Tuning a helical minibinder against a HEPN domain protein

The starting design is an 80-residue minibinder with three helices, lying against a mostly helical face of a HEPN domain-containing protein from Candidatus Woesearchaeota. Every structure and binding outcome here is computed, and nothing has been measured.

Target sequence, possibly one domain of the full protein: MAASIRLNRPNPHMRQAYSKKASGSLAAAKLLLEHELFAEAIALAYYAMYHKTTALFWSIGLRCKSHRKTTIILQQVFSIDPAPLEEAREQRISRQYYADITATAMDTASLIDTAVSYLATMDALMDSMNEEGRDACRKKAQLLADSG

Starting binder: MSKEEEKEEVRRVINEILEIDMDDDMVDESGAFLDAVSAALGGDLSSDEKLDEFLKAAKKQLKEAKKMKKEKKKEKKEEE

Folding the sequences together gives this model.
């Protein structure tokens, strides 16, 4: 747990850097969809969501190196439904490891739309948080890191 | 490079990046960043030209990710 979750000071530069990564990954997903590279576009849509989630974490100084624990933190620290991120991760994993599961243009476009909505939701959350809200989230994150 | 060959190279490069990024040691720490669009270049780029630029950026990121993975292994060996 300690290696996976750490608290630092809130870091606006890292928040901005990961928001830019998220935007880049989303643009790449749309480009790859245009070229019928569906499995690859799905992976990049997932990474857009993951990078924006990382930006949210940096807004309170939270660092997490685990894809799995990221969804736990979203729910327990931020009270955000992690299902869209978890479902995107499962789509990326299934297409990578199961050769008989074929991505379609429809599946890919749907996930990209989900990623667009997810990024907007995360941006709205970060923009709405004041110092008290960030401190409350930091306390929850510290409790989670201490318990293990 | 034919269009089909370029698409296969994109697949190969993306999948290599994703395998490195699935390693917990390399998640987010690789600095992997894919610039998909050269929108600042003036807007006359076709979709095919954008794919060319994406592939160039992805190859650069793959090279950096491999370098960071190698440096991480060297650091672990020196600590022993």
């Amino acid at each position: 747990m300690a290696a996976s979750i750490r608290l630092n000071r809130p870091n606006p530069h890292m928040r901005q850097a990961y928001s830019k990564k998220a935007s880049g990954s989303l643009a790449a997903a749309k480009l790859l969809l245009e070229h019928e590279l569906f499995a690859e576009a799905i992976a990049l849509a997932y990474y857009a969501m993951y990078h924006k989630t990382t930006a949210l974490f940096w807004s309170i100084g939270l660092r997490c190196k685990s894809h799995r624990k990221t969804t736990i933190i979203l729910q327990q620290v931020f009270s955000i439904d992690p299902a869209p991120l978890e479902e995107a991760r499962e789509q990326r994993i299934s297409r990578q490891y199961y050769a008989d599961i074929t991505a379609t243009a429809m599946d890919t476009a749907s996930l990209i739309d989900t990623a667009v909505s997810y990024l907007a939701t995360m941006d709205a959350l970060m923009d709405s948080m004041n110092e008290e809200g960030r401190d409350a989230c930091r306390k929850k994150a510290q409790l989670l890191a201490d318990s293990g | 490079m034919s269009k089909e060959e370029e698409k296969e190279e994109v697949r190969r490069v993306i999948n290599e990046i994703l395998e490195i990024d699935m390693d917990d040691d390399m998640v987010d720490e690789s600095g992997a960043f894919l610039d998909a669009v050269s929108a600042a270049l003036g807007g006359d780029l076709s979709s095919d030209e954008k794919l060319d630029e994406f592939l160039k950026a992805a190859k650069k990121q793959l090279k950096e990710a491999k370098k960071m993975k190698k440096e991480k292994k060297k650091e672990k060996k020196e600590e022993e």

Along binder helix 1, K3 and K7 hydrogen bond to target H35, while K7, V10, R11 and I14 cover the patch formed by target L37 and E40. Further along, binder L18, D21 and M22 meet the region around target Y47 and R92. Helix 2 sits more lightly, with V27 on target H67 and L34 on target L44. In helix 3, S47 hydrogen bonds to target E34 and H35, K50 lies against target L31, and L51 rests on target H35. Binder F54 fits into a hydrophobic patch made of target A28, L31, L32 and L44.

Mutations always refer to the binder. Each mutant is built on and compared with the baseline, meaning the best design so far.

1. D21L leaves predicted affinity about the same, so the baseline stays. The aspartate both hydrogen bonds to and leans on target Y47, whereas leucine only grazes it. Helix 2 trades its contacts with target H67 and L44 for hydrogen bonds to Y18 and H51 and packing against K21, which may offset the loss.

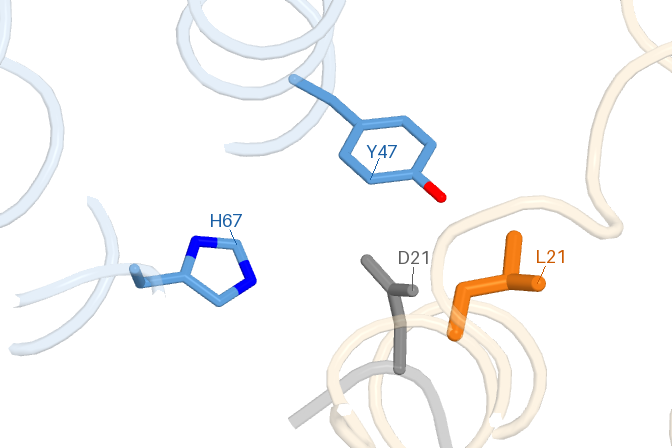
D21L beside target Y47 and H67, with the old side chain in gray, the new one in orange and target residues in blue. The close-ups each come from a single predicted structure, whose polar contacts are dashed; some don't hold up in repeat predictions, and the text doesn't count them.

2. L51E is predicted to bind far more weakly and is dropped. Leucine lies against target H35, but the mutant cannot be placed reliably, so its contacts are unknown. A likely explanation is that glutamate removes a nonpolar surface from the histidine ring and brings negative charge near target E34 and E36.

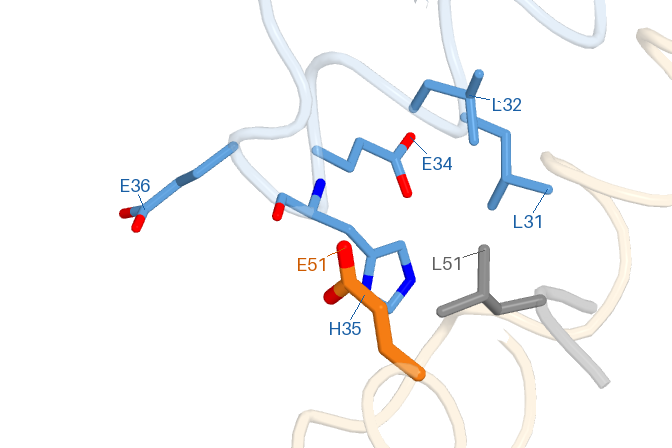
L51E laid onto the earlier design's pose, with target L31, L32, E34, H35 and E36.

3. S47A ranks lower and is not kept. Alanine retains the backbone hydrogen bond to target H35, but has no hydroxyl to make serine's side-chain bonds to target E34 and H35. Losing those bonds probably accounts for the drop.

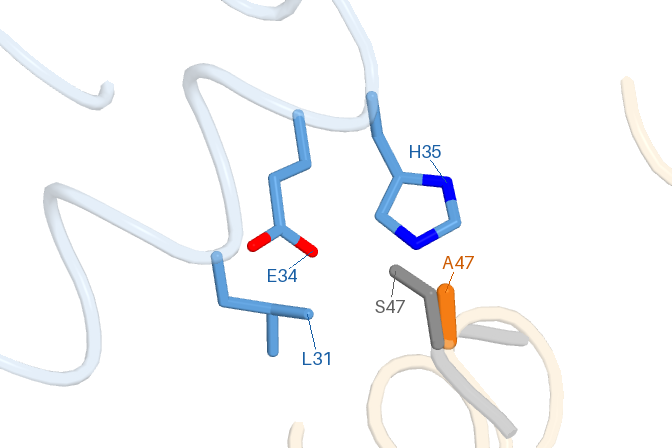
S47A with target L31, E34 and H35.

4. L18E ranks level with the baseline and is set aside. Glutamate still touches target A43, and replaces the Y47 packing and the backbone bond to R92 with a salt bridge to that arginine. Binder F54 also loses contact with target L44. The charge pair may roughly repay what is given up.

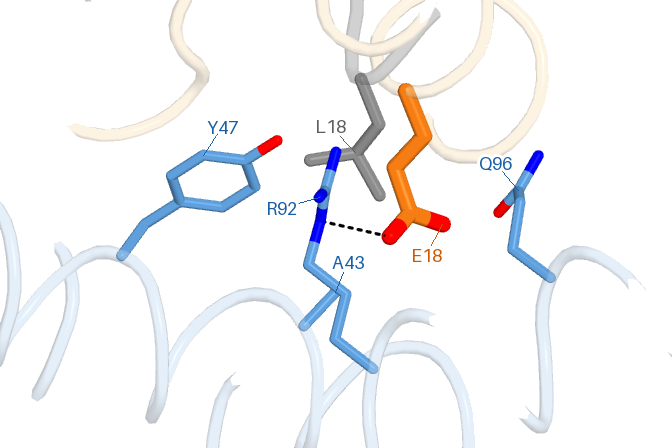
L18E among target A43, Y47, R92 and Q96.

5. With N15R+E19S+A36L, predicted affinity holds steady and the baseline stands. Binder N15 and E19 only brush target E40 and Q96, respectively, and A36 has no stable partner. None of the replacements engages the target. Helix 2 slips off target H67 and L44 at no apparent cost.

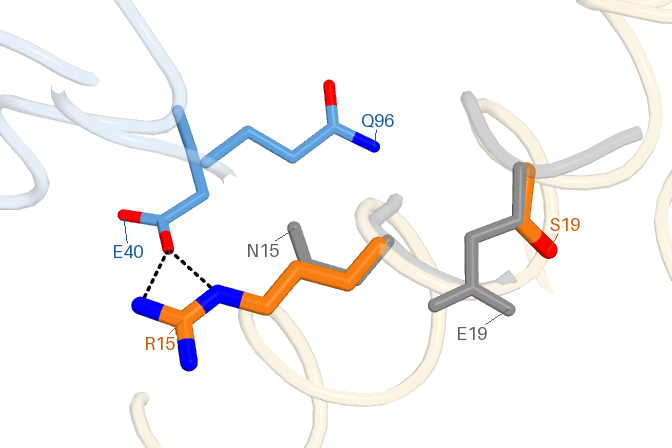
N15R and E19S with target E40 and Q96.

6. R11M+D28F+E29Q is expected to hurt badly and is discarded. In the baseline, R11 lies across target L37 and E40, D28 skims target Y18, Y50 and C64, and E29 just reaches target K65. The mutant has no dependable modelled placement. Removing a positive charge near target E40 or crowding in a phenylalanine could be responsible, but the effects cannot be separated.

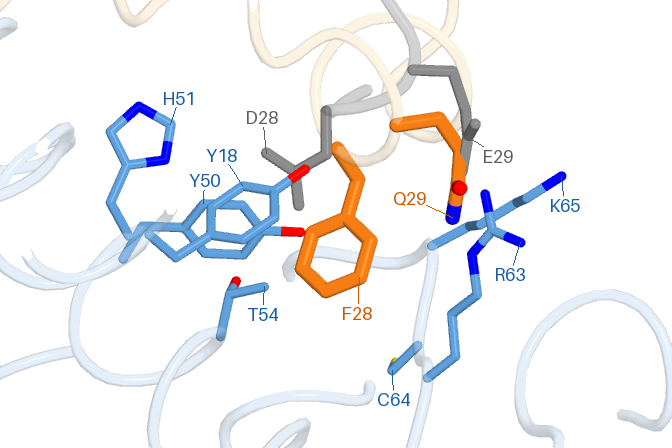
D28F and E29Q laid onto the earlier design's pose, near target Y18, Y50, H51, C64 and K65.

7. L18N+D28W+F54W ranks far lower and is also dropped. N18 hydrogen bonds to target Y47 and touches Q96, replacing leucine's nonpolar contacts and its backbone bond to target R92. W28 hardly reaches target H51, and W54 keeps target A28, L32 and L44 but loses L31. The larger rings seem to add little useful packing, though no single mutation can be blamed.

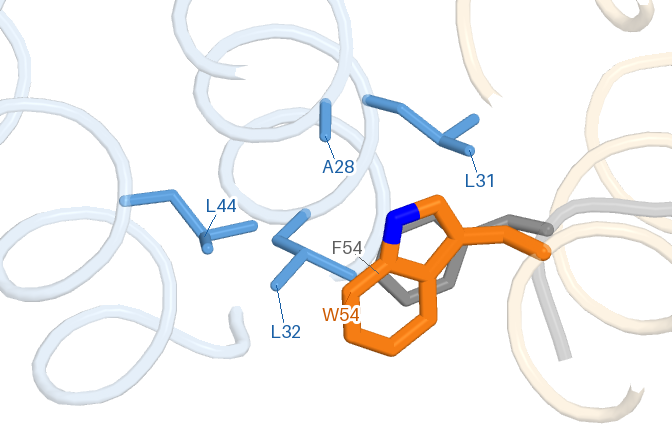
F54W against target A28, L31, L32 and L44.

8. For R11Y+F33V+S47E, predicted affinity falls sharply, and the baseline is retained. No trustworthy pose emerges. The mutations remove the arginine beside target L37 and E40, shrink a phenylalanine with no regular target contact, and replace the serine bonded to target E34 and H35. Repulsion between the new glutamate and target E34 is one plausible contributor.

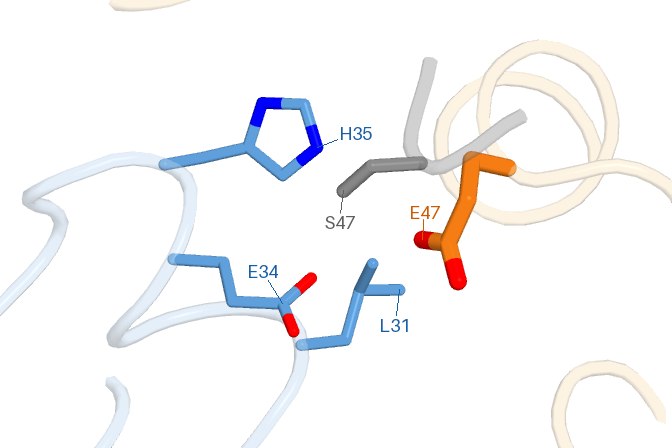
S47E with target L31, E34 and H35.

9. V27I makes no real difference to the ranking and is not adopted. Valine rests on target H67, while isoleucine finds no lasting partner. Binder L41 picks up target L31 elsewhere, so the loss may be either minor or compensated.

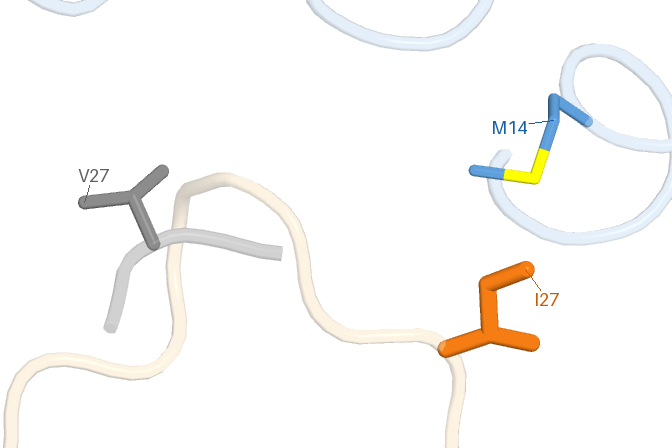
V27I with the old binder laid onto the new pose and target M14 drawn.

10. A32G is expected to neither help nor hurt, and the baseline stays. Alanine's methyl group only just reaches target K21, so glycine presumably has little to lose at the interface. Binder L34 again leaves target L44 without an evident penalty.

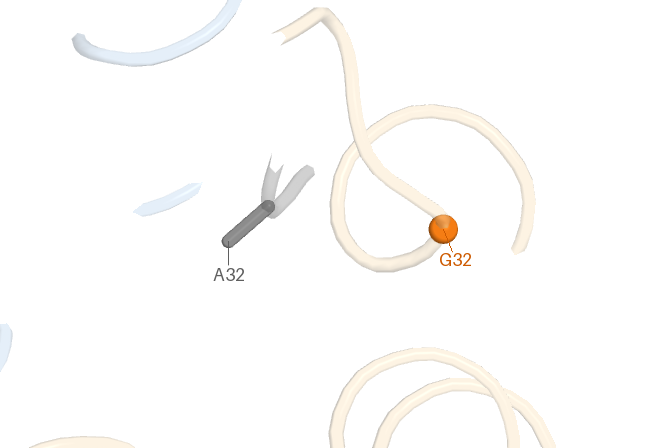
A32G with the old binder laid onto the new pose and no target residue close enough to draw.

11. K69R ranks about the same and is not carried forward. The swap preserves the charge, and neither side chain holds a target contact. The helix 2 contacts with target H67 and L44 vanish even with this remote change, which suggests they are marginal.

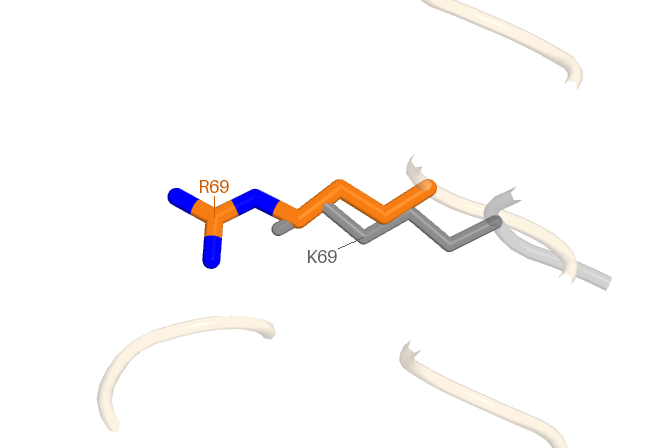
K69R, with no target residue near enough to show.

12. D21A+V27T+A32S is predicted to bind about as tightly as the baseline, which remains in place. A21 still touches target Y47 but cannot make the side-chain hydrogen bond. T27 merely skirts target Y50, K65 and H67, and S32 has no steady partner. New hydrogen bonds from binder N15 to target E40 and binder E19 to target Q96 may balance the losses.

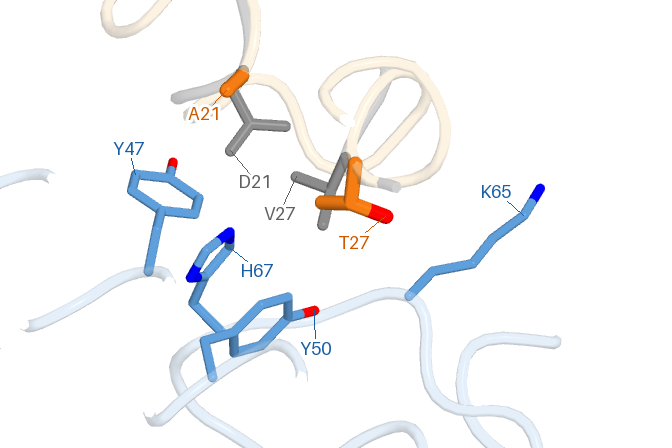
V27T and D21A with target Y47, Y50, K65 and H67.

13. A32T+A36M+S47R leaves the ranking essentially unchanged and is set aside. R47 keeps the backbone bond to target H35, lies against that residue and bonds to the backbone of target E34. T32 meets target K20, while M36 stays unengaged. The pose shifts, moving binder I14 and L18 onto target L44 and pairing binder D21 with target K21, as some earlier packing is lost. Arginine may stand in for serine's polar contacts where alanine cannot, though the other changes cloud the comparison.

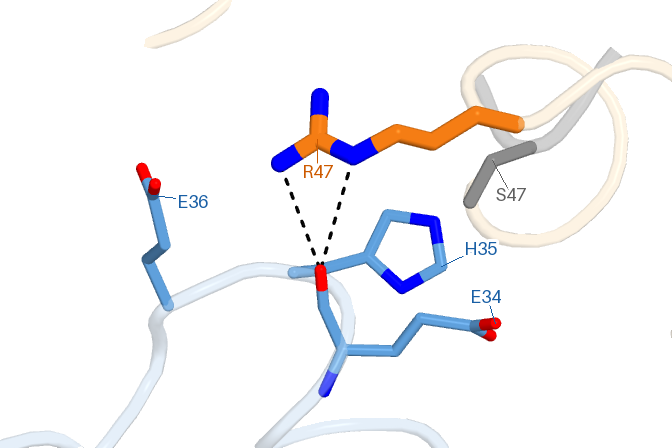
S47R with the old binder laid onto the new pose, beside target E34, H35 and E36.

14. L18G+V27L+A65L is predicted to bind more tightly and becomes the baseline. G18 gives up packing on target A43 and Y47 but keeps the backbone bond to R92. Position 27 moves from target H67 to Y50, whose aromatic ring suits leucine, and L65 makes no stable target contact. Binder N15 gains a backbone hydrogen bond to target Q96, and binder L34 switches from target L44 to S25. Less bulk at 18 and more reach at 27 may let the helices settle better, but the gain belongs to the set.

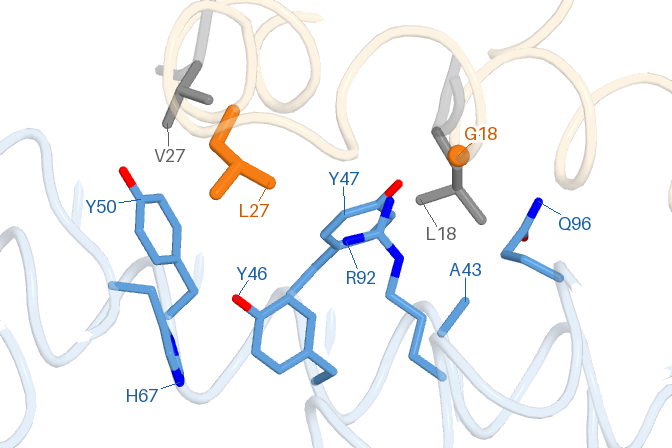
V27L and L18G among target A43, Y47, Y50, H67, R92 and Q96.

15. V10A+E19D+L27V ranks below the new baseline and is dropped. A10 scarcely reaches target L37, and V27 sits on target K65 instead of Y50. Binder L34 loses target S25, and a baseline salt bridge from binder D21 to target R92 disappears. D19 gains hydrogen bonds to target Q96 and Y97, apparently too little to compensate. The result fits a role for nonpolar reach at 10 and 27 without isolating either.

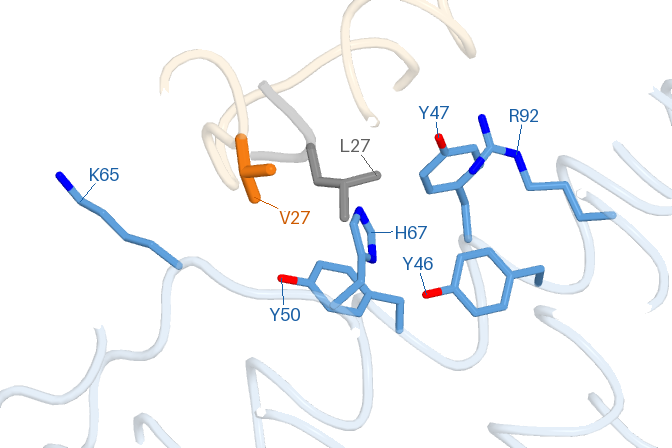
L27V with target Y47, Y50, K65, H67 and R92.

16. With R11H+F33Y+S38Y, predicted affinity falls steeply, so the baseline holds. H11 hydrogen bonds to target E40 but loses arginine's contact with target L37. Y33 presses more fully on target L44, Y38 reaches target L31 where serine only skimmed K20 and G24, and helix 2 gains further contacts. These changes do not readily explain so large a drop.

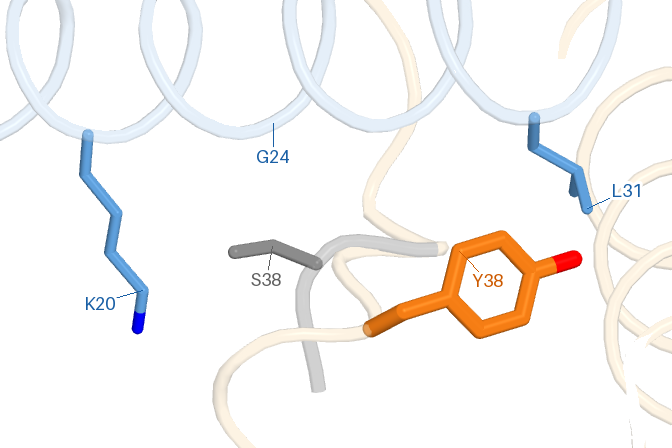
S38Y with target K20, G24 and L31.

17. D21L is expected to help on this baseline and is kept. Leucine stays against target Y47, giving up aspartate's hydrogen bond to it and the salt bridge to target R92. Meanwhile binder M22 settles onto target R92, and binder D24 both touches and hydrogen bonds to target H67. The same mutation is neutral in mutant 1, so its benefit appears to depend on L18G+V27L+A65L, perhaps because that set positions leucine to lie properly against the tyrosine ring.

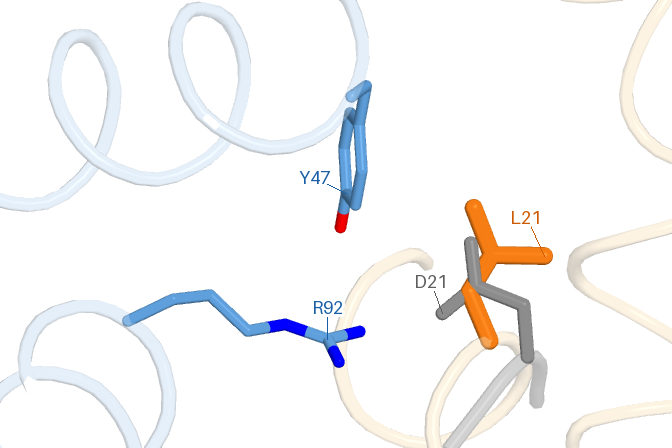
D21L with target Y47 and R92.

The best design carries L18G+D21L+V27L+A65L. It is predicted to bind far more tightly than the start, and its interface is modelled with confidence.

Final binder: MSKEEEKEEVRRVINEIGEILMDDDMLDESGAFLDAVSAALGGDLSSDEKLDEFLKAAKKQLKELKKMKKEKKKEKKEEE

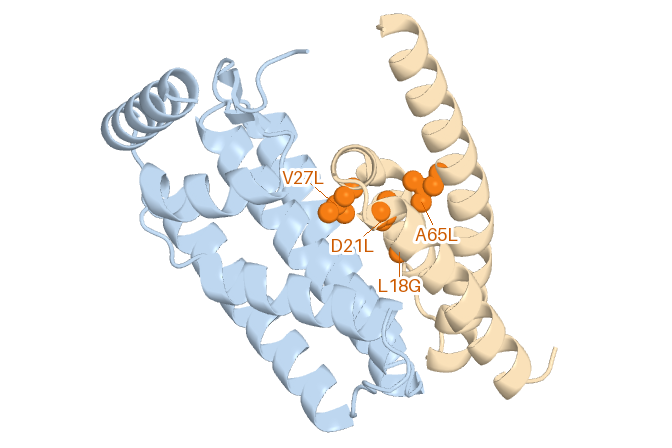
The whole final complex, with the target in pale blue, the binder in pale orange and side chains that differ from the start as orange spheres.

For this target, the predictions favor a binder that preserves its hold around target H35. That means a nonpolar leucine at binder position 51 and a hydrogen-bonding side chain at 47, where serine serves and arginine is tolerated in one combination. The best design also keeps binder F54 on target A28 and L32, and binder K7, V10, R11 and I14 over the target's L37 and E40 patch.

Around target Y47 and Y50, the favored combination is leucine at binder positions 21 and 27 with glycine at 18, whose backbone bonds to target R92. Polar contacts surround this packing in the final model, with binder N15, D24, D28 and S30 bonding to target Q96, H67, Y50 and H51, respectively.

The clearest things to avoid are glutamate at binder position 51 and alanine at 47. Replacing binder R11, putting a large aromatic at 28 or enlarging F54 also looks risky, although that evidence comes only from combined mutations. The changes tried at binder positions 32, 36 and 69, at or beyond the edge of the interface, bring no predicted gain.